Nanobody replacements against a Bacteroidota Hpt domain

The surface covered by this nanobody (VHH) lies on the Hpt domain-containing protein of a Bacteroidota bacterium. It is mostly helical, includes a short stretch of loop, and mixes hydrophobic and polar side chains. All structures and binding effects here were computed, and confirming them would take experiments.

Target sequence: MHTNLDYLRKVTESNEDMMKELIVIFKDQSLQLMDQLTGALQNKDWKAIAQLAHKAKSNVAVMGMQEMADELKKLELWAREQKNTEEYGKIIEKYKLVTQEALNELKEYLI

Starting nanobody: DVQLQASGGGSVQAGGSLRLSCVASQNIFTFVLMGWYRQVPGSQRERVALIAQDFTNYAGSVEGRFTISRDNAKNSIYLQMNNLKPEDSAVYYCRAYRGRDYWGQGTQVTVSS

Folding the sequences together gives this model.
Amino acid sequence: MHTNLDYLRKVTESNEDMMKELIVIFKDQSLQLMDQLTGALQNKDWKAIAQLAHKAKSNVAVMGMQEMADELKKLELWAREQKNTEEYGKIIEKYKLVTQEALNELKEYLI
Amino acid sequence: DVQLQASGGGSVQAGGSLRLSCVASQNIFTFVLMGWYRQVPGSQRERVALIAQDFTNYAGSVEGRFTISRDNAKNSIYLQMNNLKPEDSAVYYCRAYRGRDYWGQGTQVTVSS
Repeated sequence: MHTNLDYLRKVTESNEDMMKELIVIFKDQSLQLMDQLTGALQNKDWKAIAQLAHKAKSNVAVMGMQEMADELKKLELWAREQKNTEEYGKIIEKYKLVTQEALNELKEYLI
Repeated sequence: DVQLQASGGGSVQAGGSLRLSCVASQNIFTFVLMGWYRQVPGSQRERVALIAQDFTNYAGSVEGRFTISRDNAKNSIYLQMNNLKPEDSAVYYCRAYRGRDYWGQGTQVTVSS
């Protein structure tokens, strides 16, 4: 499982409607970030990748996705210095896959 | 009974800045989530920014230009709005959540080109 909802339940006091609202926000932001990261990689816009990775890291962290957050932090730091650019595609594809699996885990909150 | 008072709206030219304030009638450290939303006539309210203890969240259209903050001592949250654009024109509402939602009355922001 990629998600851990302990933090989300804490901040919402386990209110189901509030949890649904935050999970919908996570979904909408994830879809935008996936598209933006893909475009930034195609354009070799390393500054944009750093900014988008920072946003993606924060977004997945709210859903307790620690492993993915660590990968995105690595991407953010590398992109700021334009290092290891050959690895960015792998991390971005992992982000897209892991986030789609996380959305499936969260499906009961999205209906 | 929680009351939220929003202020700081006004008219400004594109590229300008405004700072919105929302003062709560009770200590805000007890609210789980607070934020700013905006609405143009005929549309649904849309999220602008949210703040909790451990995170902030921004709508994509304002990322990098707007900053939400809390001041627990003044029972207030703020929205610093920089590099304003005509599409930022709206009524801005503050929101606070503690078991249920509380909404402020709104403050008008008008950005002229």

Numbering runs sequentially along each chain and follows no antibody scheme. Every replacement was in the nanobody, and each mutant was compared with the parent sequence, meaning the best design up to that point. The starting nanobody could not be placed reliably on the target.

1. R95K exchanged one positive side chain for another in CDR3, where Arg95 had no dependable contacts to examine. The replacement was predicted to be deleterious. The mutant's position was also uncertain, so no contact explained the decline, and Arg95 stayed.

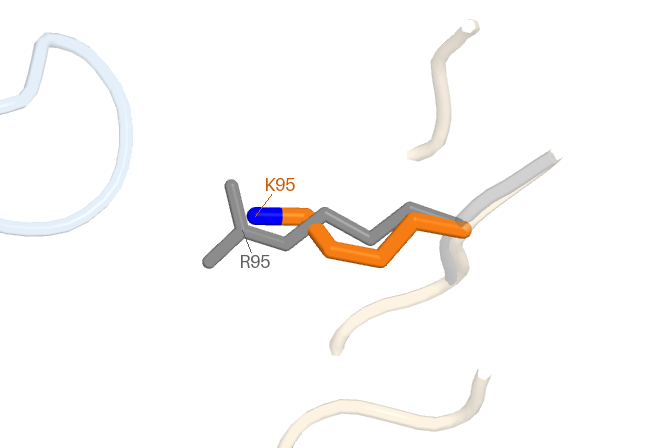
R95K, with the old binder overlaid on the new pose, the old side chain gray and the new orange; target residues, blue in these close-ups, are too distant to appear. In every panel, a dashed line is a polar contact in that particular model; the discussion ignores those that don't recur across predictions.

2. D54N removed a negative charge from CDR2, at a position whose partners were still unknown. It was predicted to be neutral. The binding mode remained unresolved, and the parent sequence was unchanged.

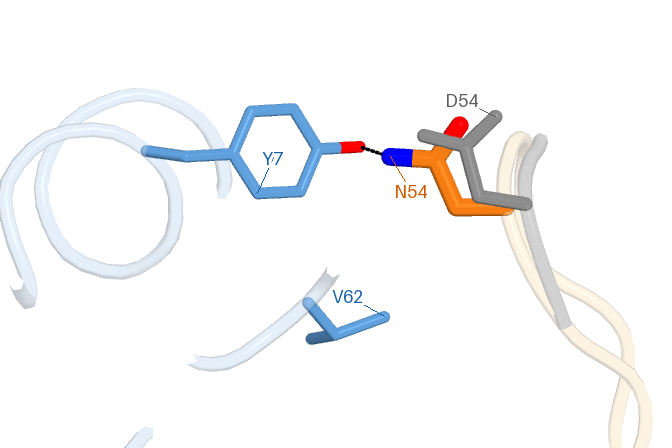
D54N near target Tyr7 and Val62, with the old binder overlaid on the new pose.

3. F55M put a flexible, unbranched side chain in place of a CDR2 aromatic ring with no established contacts. The mutant was predicted to bind far better. A well-defined complex emerged, with Met55 lying against target Ile25, Phe26, Asn59 and Val62. Methionine probably conformed to this largely hydrophobic patch in a way that a rigid ring could not. This mutant became the parent sequence.

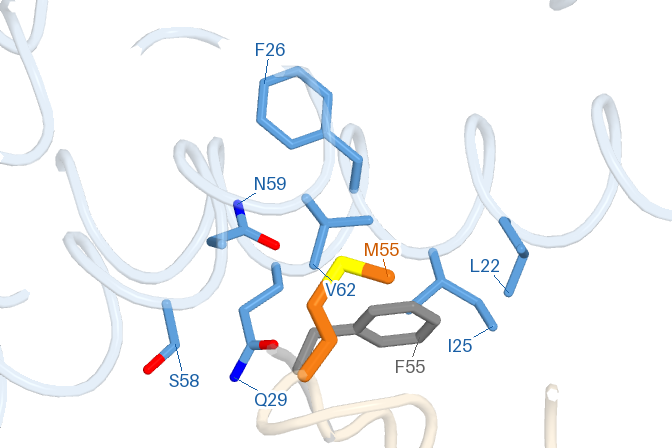
F55M among target Ile25, Phe26, Asn59 and Val62, with the old binder overlaid on the new pose.

4. R95K and Y97L were combined in CDR3. Arg95 had formed a salt bridge with target Glu21, while Tyr97 had hydrogen-bonded to target Asn15 and rested on Met18. The pair was predicted to be highly damaging and was discarded. The nanobody no longer had a reliable placement. Lysine's shorter reach or the missing ring could have been responsible, but their effects were not separable.

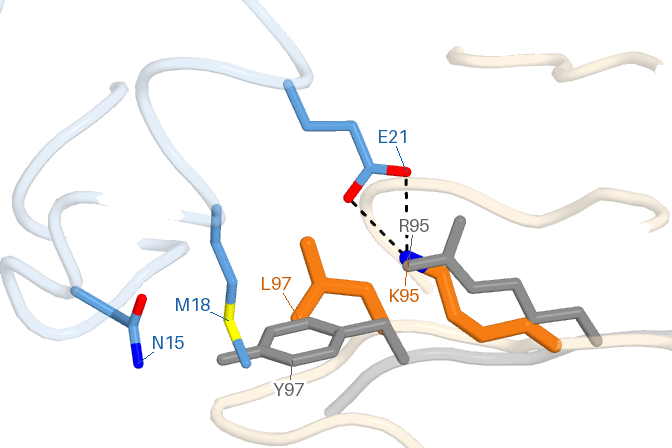
R95K and Y97L beside target Asn15, Met18 and Glu21.

5. M55Q introduced a polar side chain of similar length where Met55 had contacted target Ile25, Phe26, Asn59 and Val62. Binding was predicted to be much worse, and Met55 was kept. Gln55 touched only target Ser58 and Asn59, and the nanobody's Gln53, Asp54 and Thr56 lost contacts with target Val62, Ser58 and Gln29, respectively. An amide was probably a poor match for the hydrophobic patch, loosening the surrounding loop.

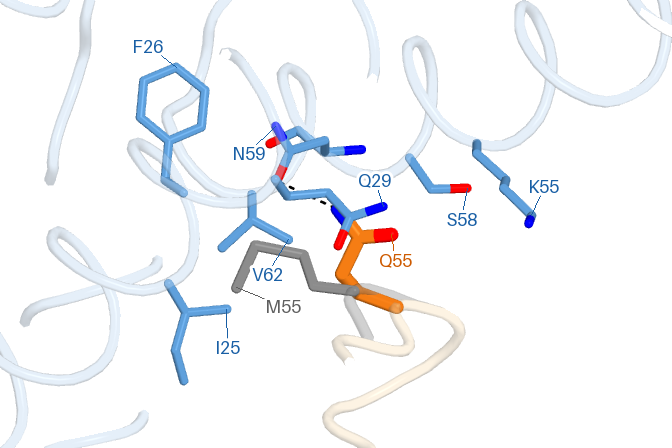
M55Q with target Ile25, Phe26, Ser58, Asn59 and Val62.

6. R95E reversed the charge of the residue paired with target Glu21. This was predicted to be strongly deleterious and was not retained. No credible binding mode remained, plausibly because an attraction had given way to repulsion between carboxylates.

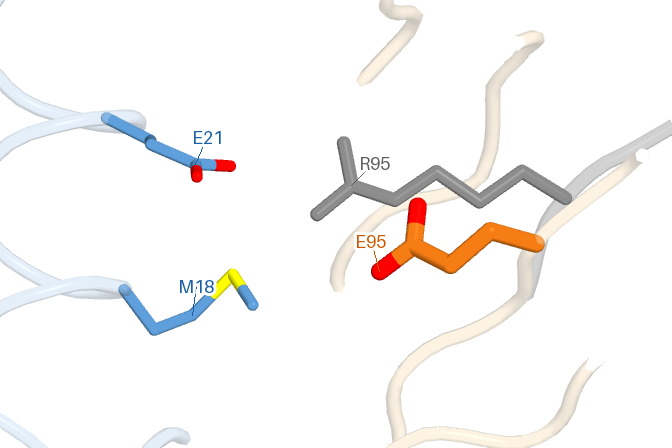
R95E next to target Met18 and Glu21.

7. V32L lengthened a CDR1 side chain that had sat against target Val11, Met18 and Leu22. The mutant was predicted to bind worse, so Val32 stayed. Leu32 kept those partners and added target Thr12, but the nanobody's Gln53 left target Val62. Leucine's shape may have fitted poorly enough to displace CDR2, despite the added contact.

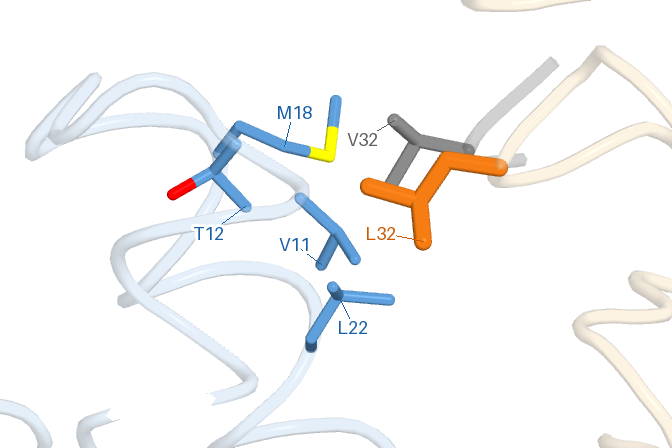
V32L among target Val11, Thr12, Met18 and Leu22.

8. L33A shortened a CDR1 residue that had touched target Met18 and Glu21, and M55F restored the ring at the position facing target Ile25, Phe26, Asn59 and Val62. Together they were predicted to be very damaging, and neither was kept. The complex became ill-defined again. Phe55 was the likelier cause, given mutant 3, although this pair did not isolate it.

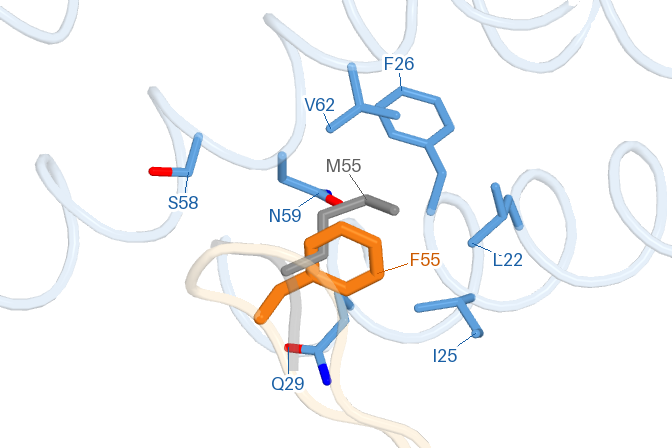
M55F, from the L33A and M55F mutant, near target Ile25, Phe26, Asn59 and Val62.

9. V32F placed a ring where valine had met target Val11, Met18 and Leu22, and D101S removed a CDR3 charge that had no consistent target partner. The combination was predicted to be advantageous and became the parent sequence. Phe32 contacted target Val11, Leu22 and Val62, while Ser101 found no lasting partner. Elsewhere, the nanobody's Arg47 reached target Ile25, Met55 gained Ser58, and Asn57 hydrogen-bonded to Gln29. Contacts from Leu33 to target Glu21, Asp54 to Ser58 and Met55 to Phe26 disappeared. A flat ring spanning hydrophobic residues on several helices offered a plausible explanation, but a contribution from D101S could not be excluded.

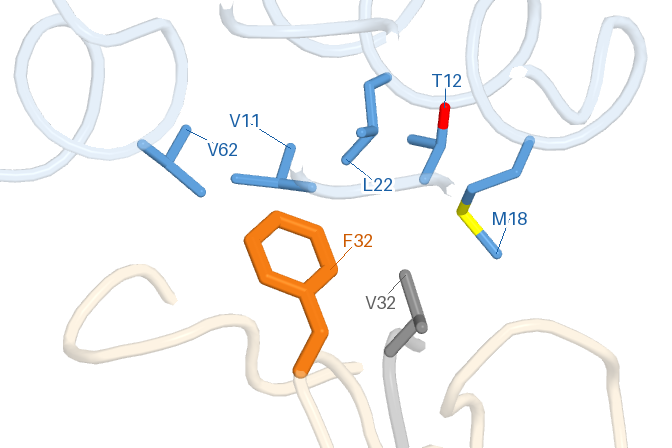
V32F, from the V32F and D101S mutant, with target Val11, Met18, Leu22 and Val62.

10. A52L enlarged a CDR2 residue that had only grazed target Val62. It was predicted to be deleterious, and Ala52 was retained. Leu52 made just marginal contact with target Leu22 and Val62. The nanobody's Phe32 and Gln53 lost target Val62, and Leu33 lost Met18. In exchange, Phe32 reached target Tyr7, Met55 touched Asn59, and Arg47 formed a salt bridge with Asp28. The added bulk seemed to shift the interface into a poorer fit.

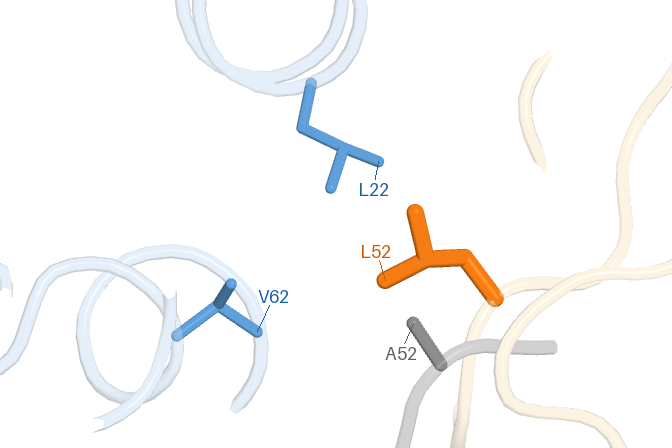
A52L facing target Leu22 and Val62.

11. L33A was made alone, trimming the side chain that had rested on target Met18. It was predicted to be tolerated, with no clear gain, so the parent sequence kept Leu33. Ala33 scarcely reached Met18, and the nanobody's Arg47 gained a salt bridge with target Glu21. Either the leucine contact mattered little or the new charge pair compensated for it.

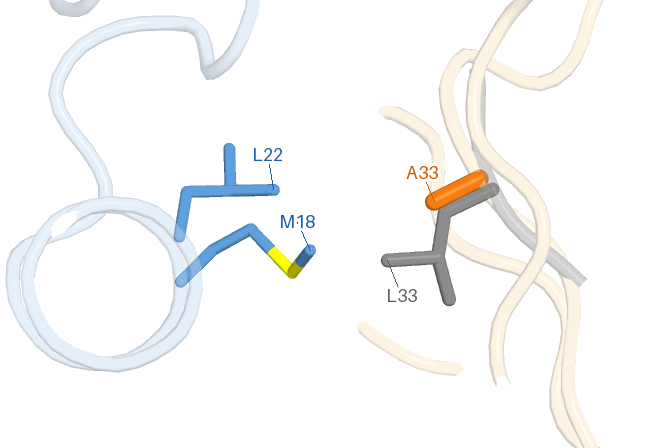
L33A near target Met18 and Leu22.

12. F32L and Q53K altered CDR1 and CDR2 together. Phe32 had contacted target Val11, Leu22 and Val62, and Gln53 had touched Val62 and hydrogen-bonded to target Tyr7. The mutant was predicted to bind far worse and was dropped. Its placement was uncertain. Both replacements affected residues bordering Val62, and the loss could not be assigned to either from this pair alone.

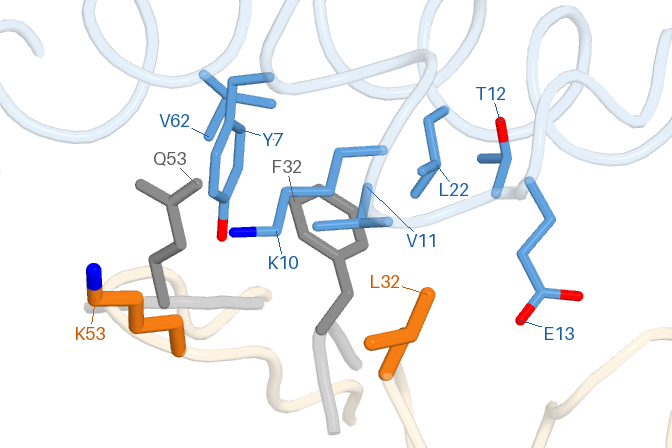
F32L and Q53K with target Tyr7, Val11, Leu22 and Val62.

13. T56W introduced a large ring at a CDR2 position that had brushed target Gln29. The replacement was predicted to be severely damaging, and Thr56 stayed. Trp56 made a backbone hydrogen bond to Gln29, and the nanobody's Met55 traded target Ser58 for Asn59. Phe32 and Gln53 both came away from target Val62. The indole found no packing partner and may have disturbed the loop's seating.

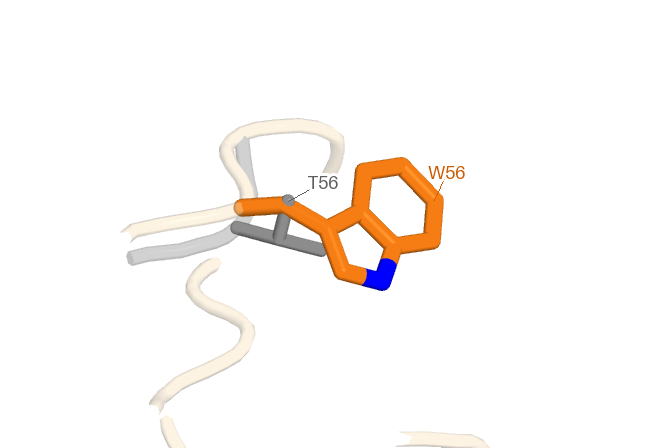
T56W, with no target residue near enough to be drawn.

14. F32L by itself removed the ring that had spanned target Val11, Leu22 and Val62. This was predicted to be strongly deleterious, so Phe32 remained. The nanobody lost its defined position, showing that F32L could suffice for the loss in mutant 12. Leucine had now fared worse than both valine and phenylalanine, suggesting that shape mattered here as well as hydrophobicity.

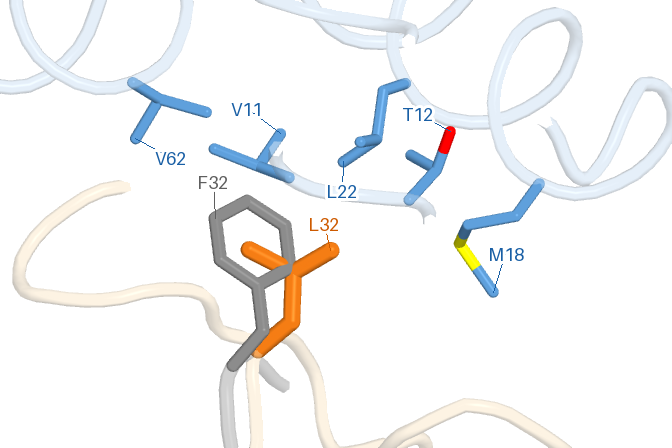
F32L among target Val11, Leu22 and Val62.

15. D54L put a hydrophobic side chain where aspartate had lightly touched target Ser58. The mutant was predicted to bind much worse and was set aside. Leu54 settled against target Tyr7 and Val62, while the nanobody's Gln53 lost both of those partners and Phe32 lost Val62. Leucine apparently competed for a surface that its neighbors had used to better effect.

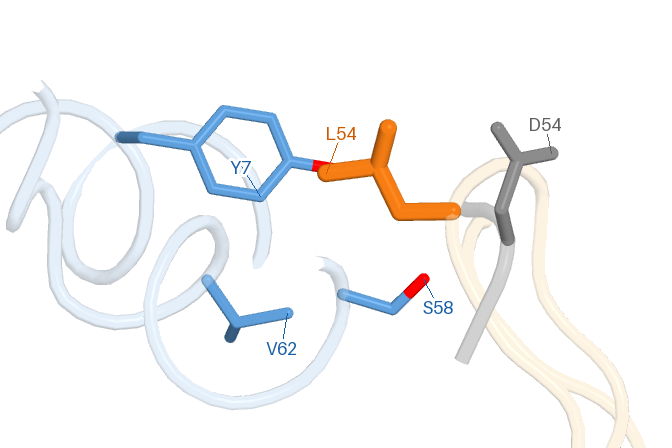
D54L with target Tyr7, Ser58 and Val62.

16. Y97F removed the hydroxyl from a CDR3 tyrosine that had hydrogen-bonded to the backbone of target Thr12 and lain against Thr12, Asn15 and Met18. It was predicted to be beneficial and was carried into the parent sequence. Phe97 kept the same packing without the hydrogen bond. The ring probably supplied the useful interaction, and the hydroxyl may not have repaid the cost of removing it from water.

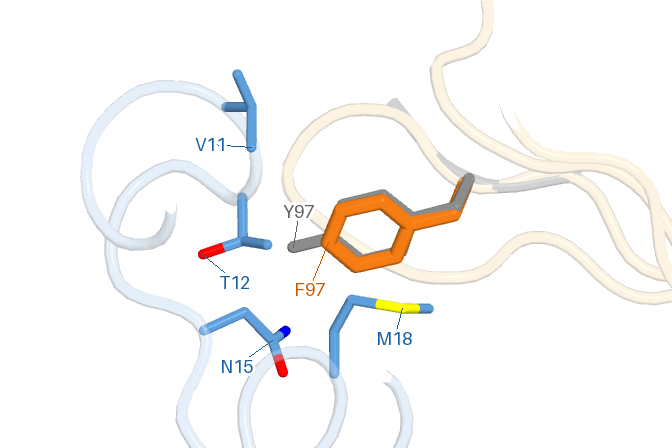
Y97F beside target Thr12, Asn15 and Met18.

17. R95Y substituted an uncharged aromatic residue for the arginine paired with target Glu21. The effect was predicted to be highly damaging, and Arg95 was kept. No dependable complex was obtained. Together with the lysine and glutamate results, this suggested a need for arginine's combination of charge, reach and hydrogen-bonding geometry.

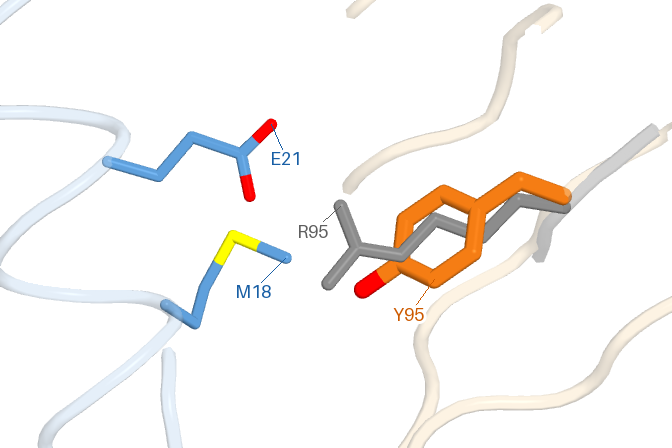
R95Y near target Met18 and Glu21, with the mutant overlaid on the earlier design's pose.

18. L33F enlarged the CDR1 side chain in contact with target Met18. The mutant was predicted to bind worse and was not adopted. Phe33 still touched Met18 and gained nothing else, so the contacts did not explain the decline. Since alanine had been tolerated, crowding was a possible cause.

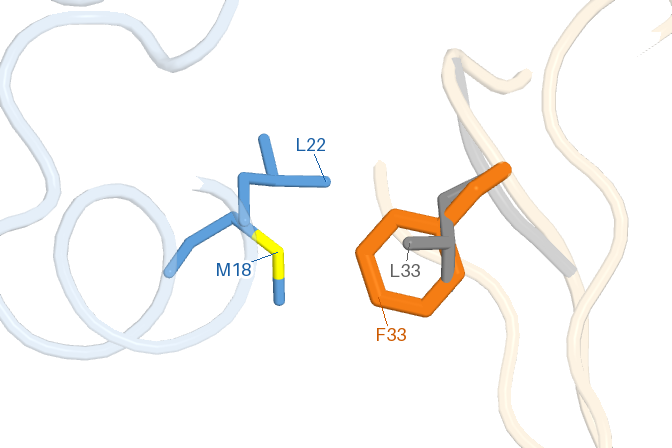
L33F next to target Met18 and Leu22.

The best design overall was mutant 16, which carried V32F, F55M, Y97F and D101S. It was predicted to bind far better than the starting nanobody, through a confidently modelled interface.

Final nanobody: DVQLQASGGGSVQAGGSLRLSCVASQNIFTFFLMGWYRQVPGSQRERVALIAQDMTNYAGSVEGRFTISRDNAKNSIYLQMNNLKPEDSAVYYCRAFRGRSYWGQGTQVTVSS

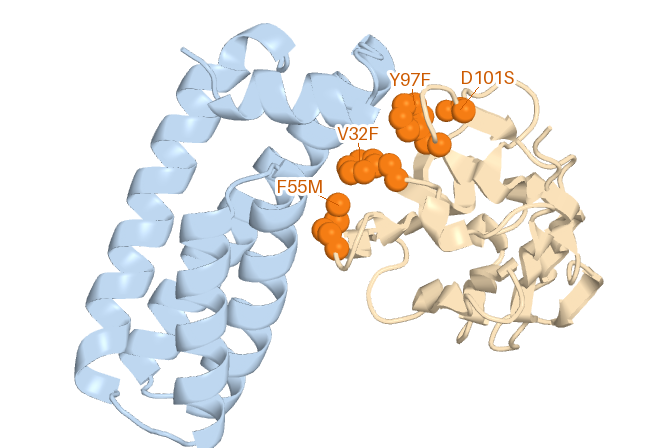
The final complex, with the target pale blue, the nanobody pale orange and the side chains that differ from the start shown as orange spheres.

The predictions favored well-fitted hydrophobic side chains at three nanobody positions: a phenyl ring at 32 against target Val11, Leu22 and Val62; a flexible methionine at 55 against target Ile25, Ser58 and Val62; and a ring without a hydroxyl at 97 against target Thr12, Asn15 and Met18. They also favored arginine at 95, opposite target Glu21, over every alternative tried.

Other contacts supported these in the final model, though none was tested by a lone replacement. Framework Tyr37 hydrogen-bonded to target Glu21, Asn57 to target Gln29, and the Gly99 backbone to target Asn15. The nanobody's Arg47, Leu50 and Asn57 lay against target Ile25, and its Gln53 against target Val62.

The predictions disfavored leucine at 32, glutamine or phenylalanine at 55, and phenylalanine at 33, where leucine and alanine served about equally. They also argued against large hydrophobic residues at 52, 54 and 56. Each of those CDR2 replacements made new contacts but separated Phe32 and Gln53 from target Val62, so the computed results favored keeping those positions small and that packing intact.